Mutations in a nanobody designed against a polymerase beta nucleotidyltransferase domain

The target is a bacterial polymerase beta nucleotidyltransferase domain-containing protein.

Target sequence: MNRVDNIIRTIASEFHQIFDVNVSLLLFGSRANNTASQYSDIDLAIQHTQELDGNKMRKFQNFIDNMPTLYSVDLLDINDASAELKKQINHSSILL

Starting nanobody binder, numbered sequentially rather than by an antibody scheme: QVQLQESGGGLVQPGGSLRLSCAASGSTSGIIMMGWYRQVPGKERELVATIYRDGVTLFADSARGRFTISRGNAKNTVYLQMNNLKPEDTAVYYCWSFSVGDGSELTWGQGTQVTVSS

Here is the predicted structure of the unmutated complex.
């Protein structure tokens, strides 16, 4: 369980280097609700009220795409999520 | 740019040990992770071990308990100590580094052959 915490912490650290305090990163899915297996996906959502800076988003996506890891990291913009998925994220997510 | 130089591979009998080295040079200040992949011909690369800038390490299940990853005094050299080697550990081992800054960059070494055979 703790083996993945360093990966999540590394991702959160880079996120906060790229984006200001008005943009949030949320962990959701099985790792947020304590149902994850050792190799479960890492599901991340970006939460924001204003339009994201495209250059910053590209920089963060490049980081996610190139980071070596045993785990799949899935990144979505919460505003692109279905109503059902938004409801799931609102019920069981962890602010990073 | 980051350049990586591996060394330490070779032929060893089952139960033996090898120590791989990887020295990073060039623009190394942005490196946040280094580690090792391995590849058996005809198969996909397998992540073996990772060391983070803060010294935390992570291992694949196949390597846990037998392999150790560490950093040299200069921080830009990493070592993979491989103990109790088995024939299934035979592969080309690639050092890699992952850096951040203006953009993220994954860099690979040329690889070093490890052969475990009686």
């Amino acid at each position: 369980m703790n083996r993945v915490d360093n990966i999540i912490r590394t991702i959160a650290s880079e996120f906060h280097q790229i984006f200001d305090v008005n943009v949030s990163l949320l962990l959701f899915g099985s790792r947020a609700n304590n149902t994850a297996s050792q190799y479960s996906d890492i599901d991340l959502a970006i939460q924001h009220t204003q339009e994201l800076d495209g250059n910053k988003m590209r920089k963060f996506q490049n980081f996610i795409d190139n980071m070596p890891t045993l785990y799949s990291v899935d990144l979505l913009d919460i505003n692109d999520a279905s109503a059902e998925l938004k409801k799931q994220i609102n019920h069981s997510s962890i602010l990073l | 740019q980051v350049q990586l130089q591996e060394s330490g591979g070779g032929l060893v009998q089952p139960g033996g040990s090898l120590r791989l080295s990887c020295a990073a040079s060039g623009s190394t200040s942005g490196i946040i992770m280094m580690g090792w992949y391995r590849q058996v011909p005809g198969k996909e690369r397998e992540l073996v071990a990772t060391i983070y800038r803060d010294g935390v390490t992570l291992f694949a299940d196949s390597a846990r308990g037998r392999f150790t990853i560490s950093r040299g005094n200069a921080k830009n050299t990493v070592y993979l100590q491989m103990n109790n080697l088995k024939p299934e550990d035979t592969a080309v081992y690639y050092c890699w580094s992952f850096s951040v800054g203006d953009g993220s960059e994954l860099t690979w070494g040329q690889g070093t052959q490890v052969t475990v055979s009686s």

All structures and binding outcomes here are computed predictions, not assay results.

1. The first candidate, binder mutation F98H, shows a large loss in predicted affinity relative to the starting design. F98, in CDR3, lies against target residues F63, N66, M67 and P68, a mostly nonpolar patch. Histidine keeps a ring but is smaller and more polar, which probably suits this surface poorly. The candidate has no reliable pose, so its new contacts are unknown.

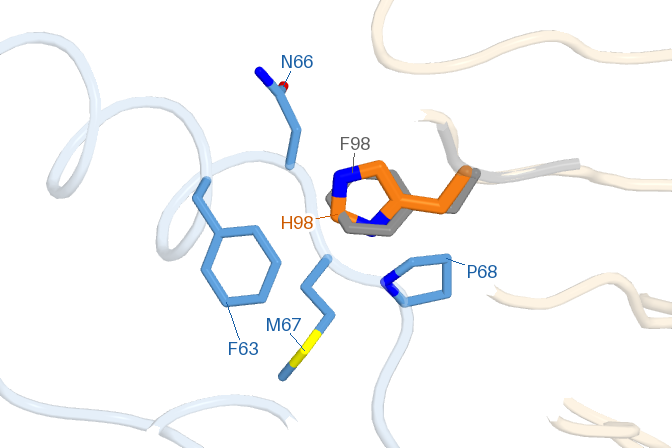
F98H overlaid on the starting pose beside target F63, N66, M67 and P68, with the old side chain gray, the new one orange and target residues blue. Here and below, any dashes link polar atoms that lie close in one sampled model; some don't hold up in repeat predictions, and the text doesn't count them.

2. Within the binder, M33I and L106N together greatly decrease predicted affinity. M33 in CDR1 rests on target M67, and L106 in CDR3 on target P68. One mutation exchanges a flexible chain for a branched one, and the other makes a nonpolar contact polar. The binding geometry becomes uncertain, and either could be responsible.

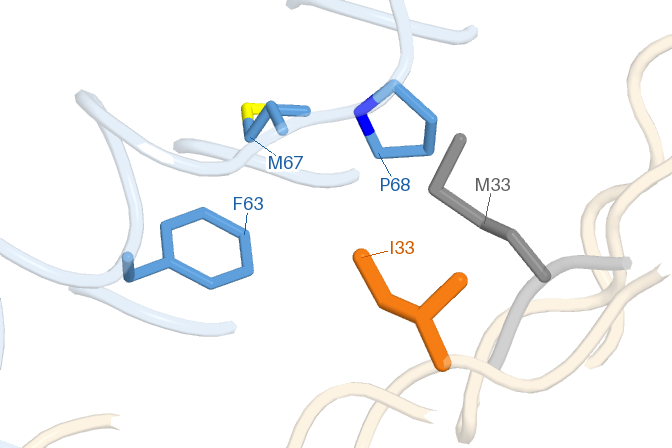
M33I near target F63, M67 and P68.

3. If Y52N and F98I are made, the binder is expected to bind far worse. Y52 in CDR2 covers target N6 and T10, both helical residues, while F98 occupies the patch around target M67. Removing both aromatic rings plausibly costs packing in both places, but no dependable pose emerges to divide the blame.

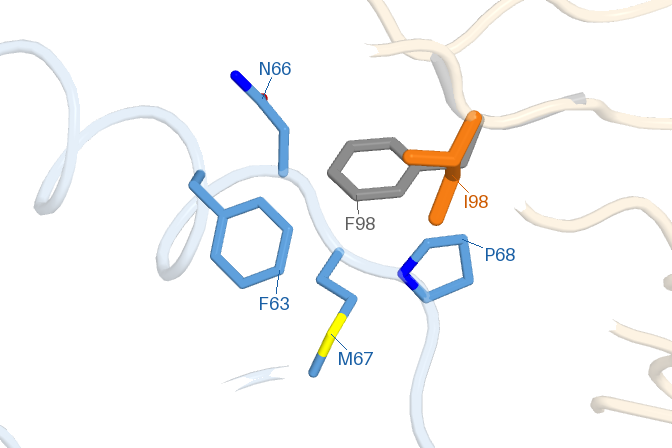
F98I overlaid on the starting pose beside target F63, N66, M67 and P68.

4. With I32N and S104D, predicted affinity is sharply down. I32 in CDR1 and S104 in CDR3 both touch target F63, and S104 also meets target N62, forming a backbone hydrogen bond. An amide and a carboxylate may be costly to strip of water beside a phenyl ring, though this candidate cannot be placed with confidence.

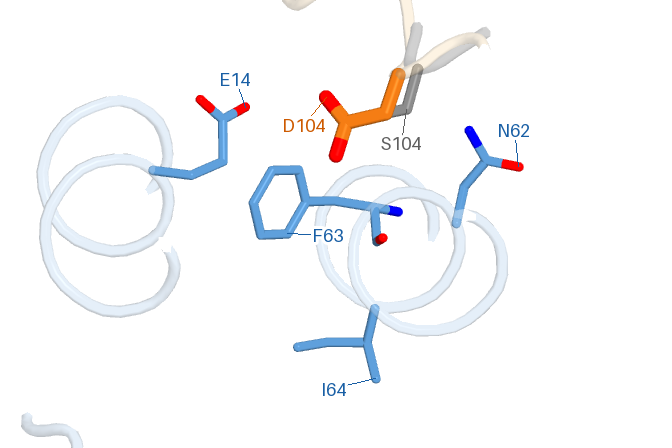
S104D overlaid on the starting pose near target E14, N62, F63 and I64.

5. Per the model, V100M probably impairs recognition of the target. V100 in CDR3 sits against target E14 and F63. Methionine is also nonpolar but longer and more flexible, so this spot may call for a compact shape. Its own placement is unresolved.

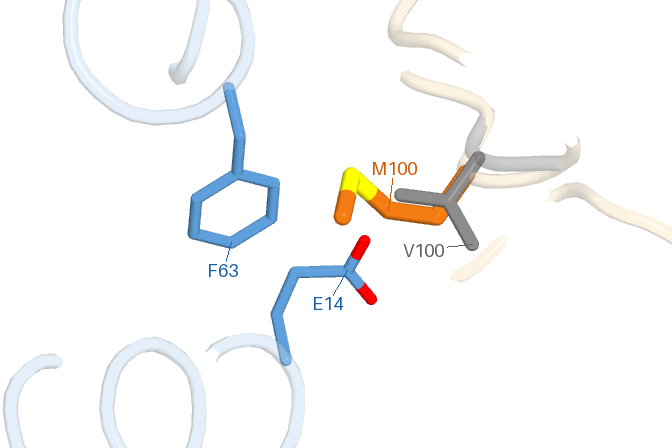
V100M overlaid on the starting pose beside target E14 and F63.

6. Candidate F98L gives a large loss in computed affinity. Leucine preserves the hydrophobic character of F98, yet yields no trustworthy pose. Taken with F98H, this suggests that neither a ring nor hydrophobicity is enough alone: the patch formed by target F63, N66, M67 and P68 seems to need the broad nonpolar face of phenylalanine.

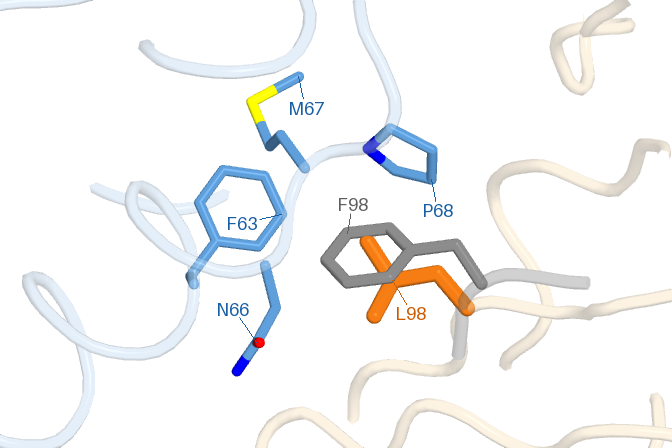
F98L beside target F63, N66, M67 and P68.

7. The L58Y mutation decreases the binder's predicted affinity. L58 in CDR2 leans on target R3 and I7, where the chain enters a helix. The larger, rigid tyrosine may be hard to accommodate there, although the pose is too uncertain to show a clash.

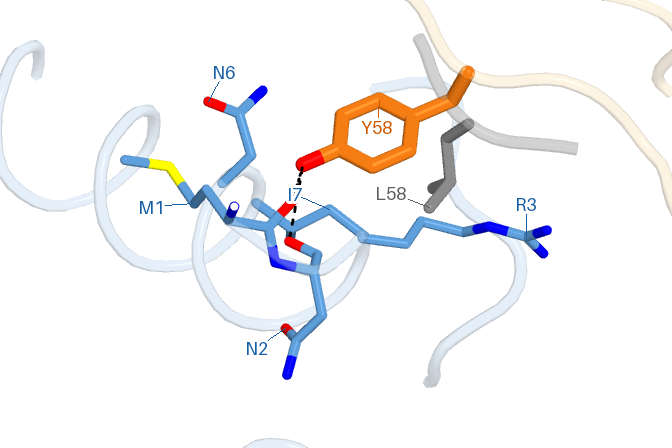
L58Y near target M1, N2, R3, N6 and I7.

8. With D102W, the binder is predicted to bind worse. D102 in CDR3 only grazes target K59, and the tryptophan candidate has no settled binding mode. So faint an original contact does not explain the loss; the missing charge or an altered loop shape might.

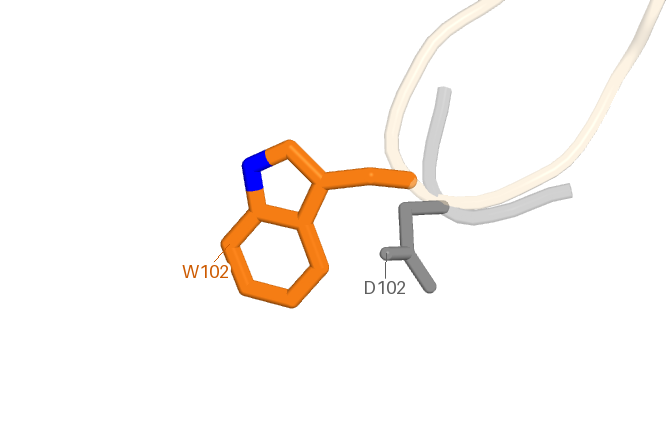
D102W, with no target residue close enough to be drawn.

9. For M33Q, predicted affinity is down. Glutamine has about the reach of methionine but brings a polar amide to the position that contacts target M67. No firm pose is found, and the likely lesson is that length cannot replace nonpolar character here.

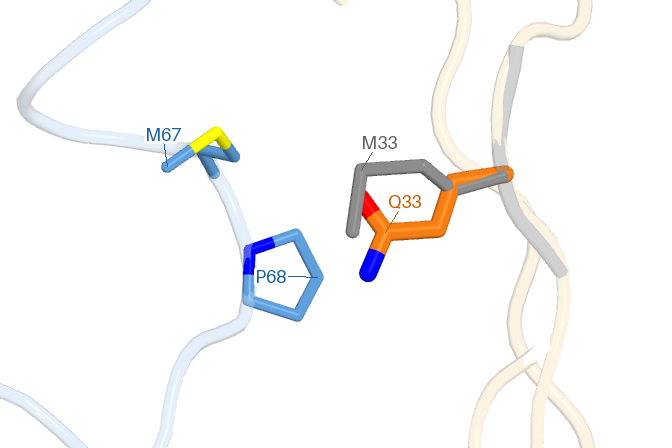
M33Q overlaid on the starting pose beside target M67 and P68.

10. According to the model, V56Q with W96L probably weakens recognition. V56 in CDR2 touches target N6, and W96 in CDR3 lies on target P68. The pair lengthens one side chain and removes an aromatic surface from the other. Without a credible pose, neither effect can be singled out.

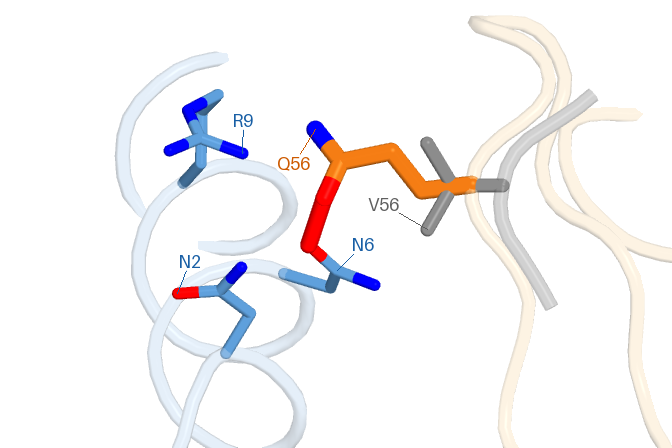
V56Q near target N2, N6 and R9.

11. Candidate L106N shows a loss in predicted affinity. Asparagine replaces the leucine that shelters target P68, and the pose is again unreliable. A proline ring offers mainly hydrocarbon surface, which probably favors leucine. The loss is smaller than in candidate 2, suggesting that M33I added to the damage there.

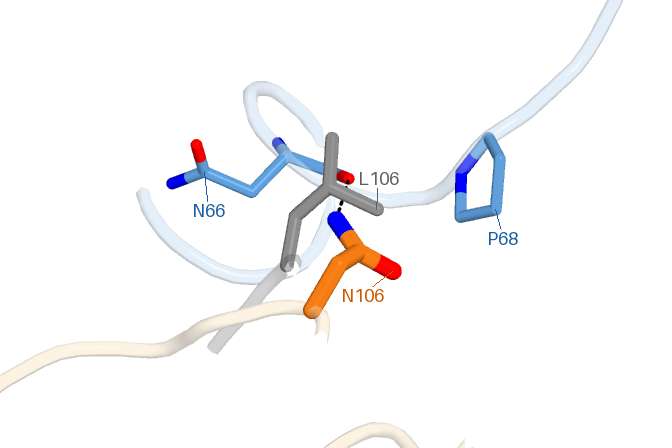
L106N near target N66 and P68.

12. Within the binder, L58Q increases predicted affinity. Where leucine only packed against target R3 and I7, glutamine keeps the R3 contact and adds a hydrogen bond to its backbone. A slender, flexible chain with a polar tip seems to suit this site better than either leucine or tyrosine. This candidate becomes the working design.

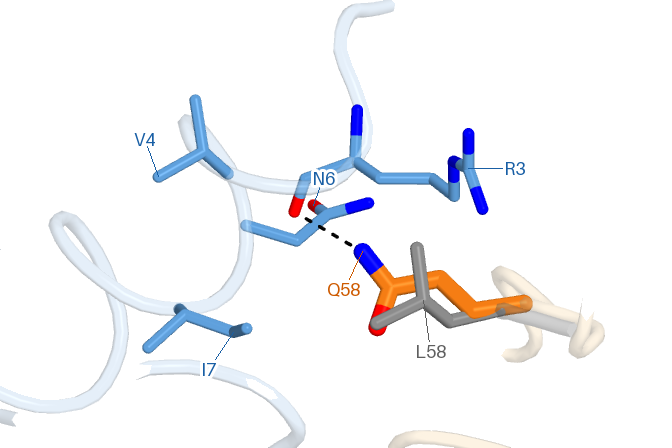
L58Q beside target R3, V4, N6 and I7.

13. If V56S is added, the binder is expected to bind better. Valine pressed on target N6, whereas serine only brushes N6 and R9. Elsewhere, binder Y52 regains its packing on target T10, and binder Q58 reaches target L70. The smaller side chain may let CDR2 settle more favorably. V56S joins L58Q in the working design.

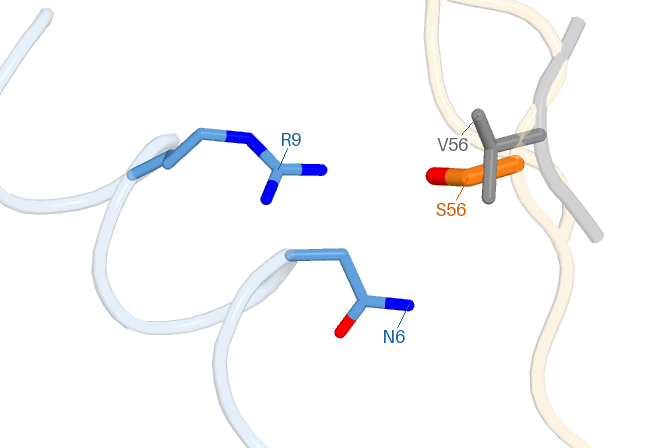
V56S beside target N6 and R9.

14. With S56P, predicted affinity is essentially flat. Proline makes firmer contact with target N6 than serine does, but binder Y52 loses its packing on target I7 and T10. The gain and the losses may cancel. The working design keeps serine.

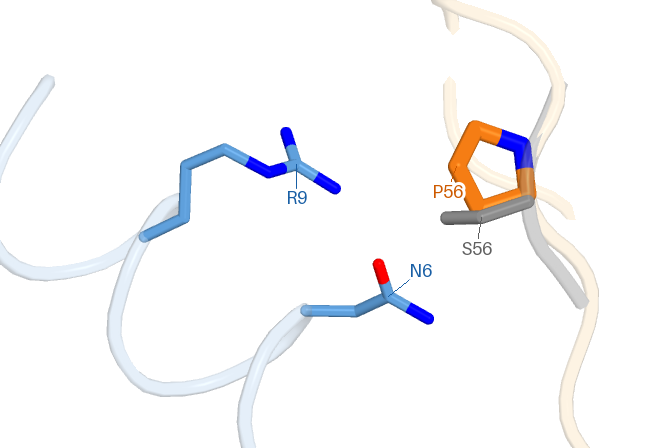
S56P beside target N6 and R9.

15. Per the model, F59I with W96Y probably enhances recognition. Binder position 59, in CDR2, skims target L70 before and after, and tyrosine takes over tryptophan's contact with target P68. The differences lie elsewhere: framework residue L47 now reaches P68, and binder S56 packs against and hydrogen-bonds to target N6. Binder Y52 gives up target I7, and Q58 gives up L70. A subtle reseating may explain the gain, but neither mutation can claim it alone. Both enter the working design.

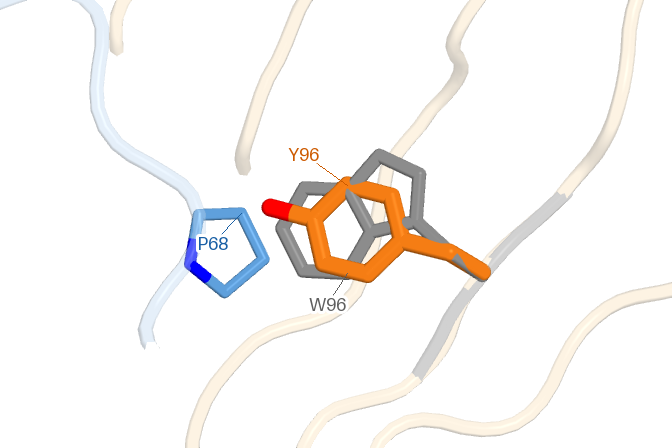
W96Y beside target P68.

16. Candidate Y52H brings a large loss in computed affinity. Histidine retains the contact with target T10 and adds a hydrogen bond to it, but no longer covers target N6. Binder T57 also loses its backbone hydrogen bond to N6, while binder I32 and L47 leave target F63 and P68, respectively. The larger tyrosine ring appears to support the fit in a way that a new hydrogen bond cannot replace.

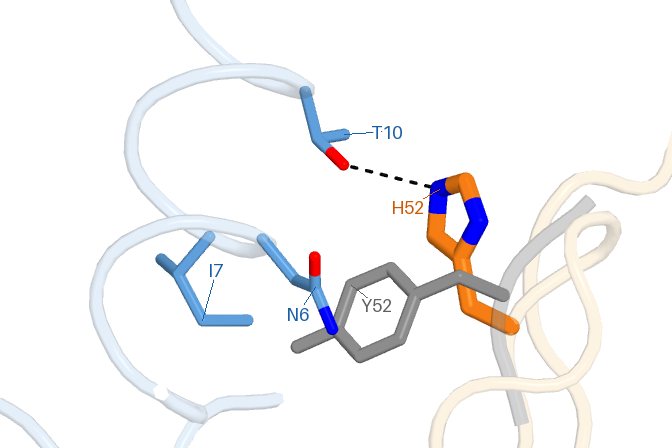
Y52H beside target N6, I7 and T10.

17. Together, M33I and S56D greatly decrease predicted affinity. Isoleucine contacts target M67 and P68, as methionine does in the working design. Aspartate forms a salt bridge with target R9 and still touches N6, but the hydrogen bonds to N6 from binder positions 56, 57 and 58 all disappear, as does the contact of binder L47 with P68. The salt bridge may be a poor trade for that network, though the two mutations are not separated.

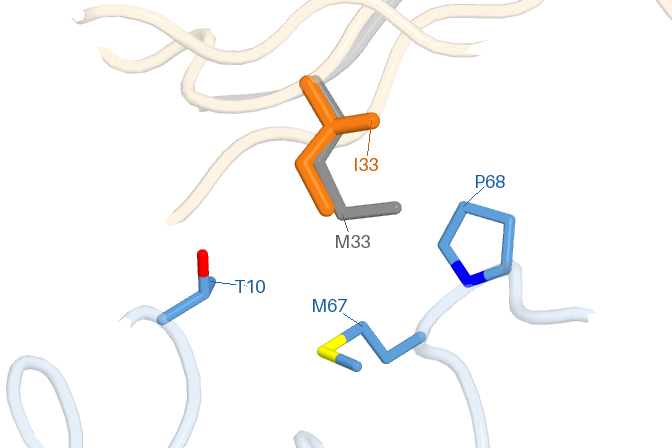
M33I near target T10, M67 and P68.

18. If D54R and G101S are made, the binder is predicted to bind far worse. In CDR2, the salt bridge from D54 to target R9 gives way to two neighboring positive charges. In CDR3, G101 forms a backbone hydrogen bond with target K59, whereas serine holds no lasting contact. Binder S104 gains packing on target N62, but L47 leaves target P68, and S56 and Q58 loosen their hold on target N6. Charge repulsion and the loss of glycine's backbone freedom are both plausible causes.

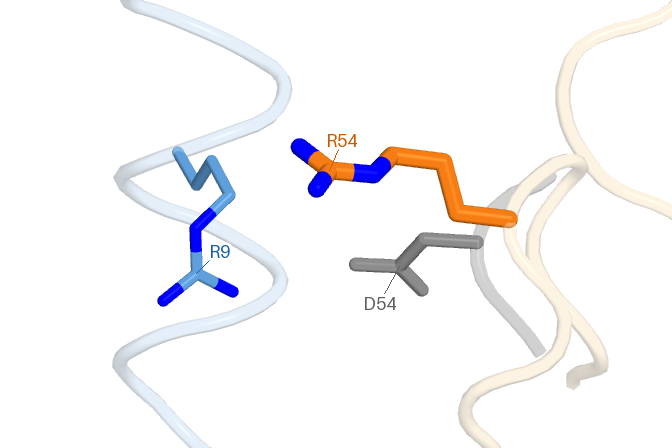
D54R beside target R9.

19. For M33I with D102E, predicted affinity is down. Isoleucine still meets target M67 and P68, and glutamate, like aspartate, hardly reaches target K59. However, binder framework residues Y37 and L47 lose P68, and binder S104 loses target F63. Conservative mutations can thus keep their own contacts while disturbing others. Every candidate containing M33I fares worse, but it is never tested alone.

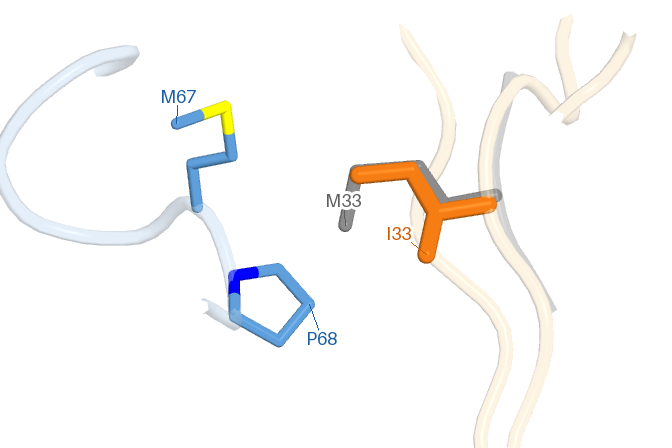
M33I beside target M67 and P68.

The best design overall is candidate 15, carrying V56S, L58Q, F59I and W96Y. It is predicted to bind far better than the starting design, and its modelled interface is moderately confident.

Final sequence: QVQLQESGGGLVQPGGSLRLSCAASGSTSGIIMMGWYRQVPGKERELVATIYRDGSTQIADSARGRFTISRGNAKNTVYLQMNNLKPEDTAVYYCYSFSVGDGSELTWGQGTQVTVSS

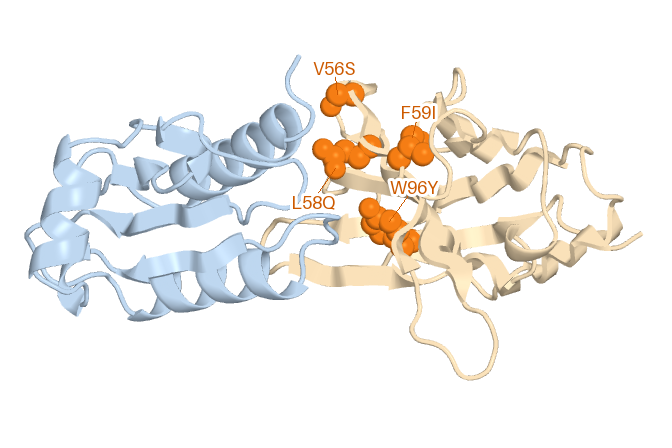
The final complex, with the target pale blue, the binder pale orange and the side chains at V56S, L58Q, F59I and W96Y as orange spheres.

The predictions favor nonpolar cover for target F63, M67 and P68. Phenylalanine at binder position 98 is central, supported by methionine at 33, compact valine at 100 and leucine at 106. Binder I32, Y37, L47 and the aromatic residue at 96 complete this surface, although their individual contributions are untested.

Around target R3, N6, R9 and T10, the predictions favor a more polar CDR2: tyrosine at 52, a small residue such as serine at 56, and glutamine at 58, which bonds to the R3 backbone and joins S56 and T57 in hydrogen-bonding to N6. The best design also retains salt bridges from binder D54 to target R9 and from binder D61 to target R3, along with the backbone bond from binder G101 to target K59.

The predictions disfavor replacing F98 or Y52 with smaller residues, putting polar groups at 33 or 106, lengthening the side chain at 100, and placing bulky rings at 58 or 102. A positive charge facing target R9 is also suspect, and a new hydrogen bond or salt bridge appears to be a poor bargain when established contacts are lost with it.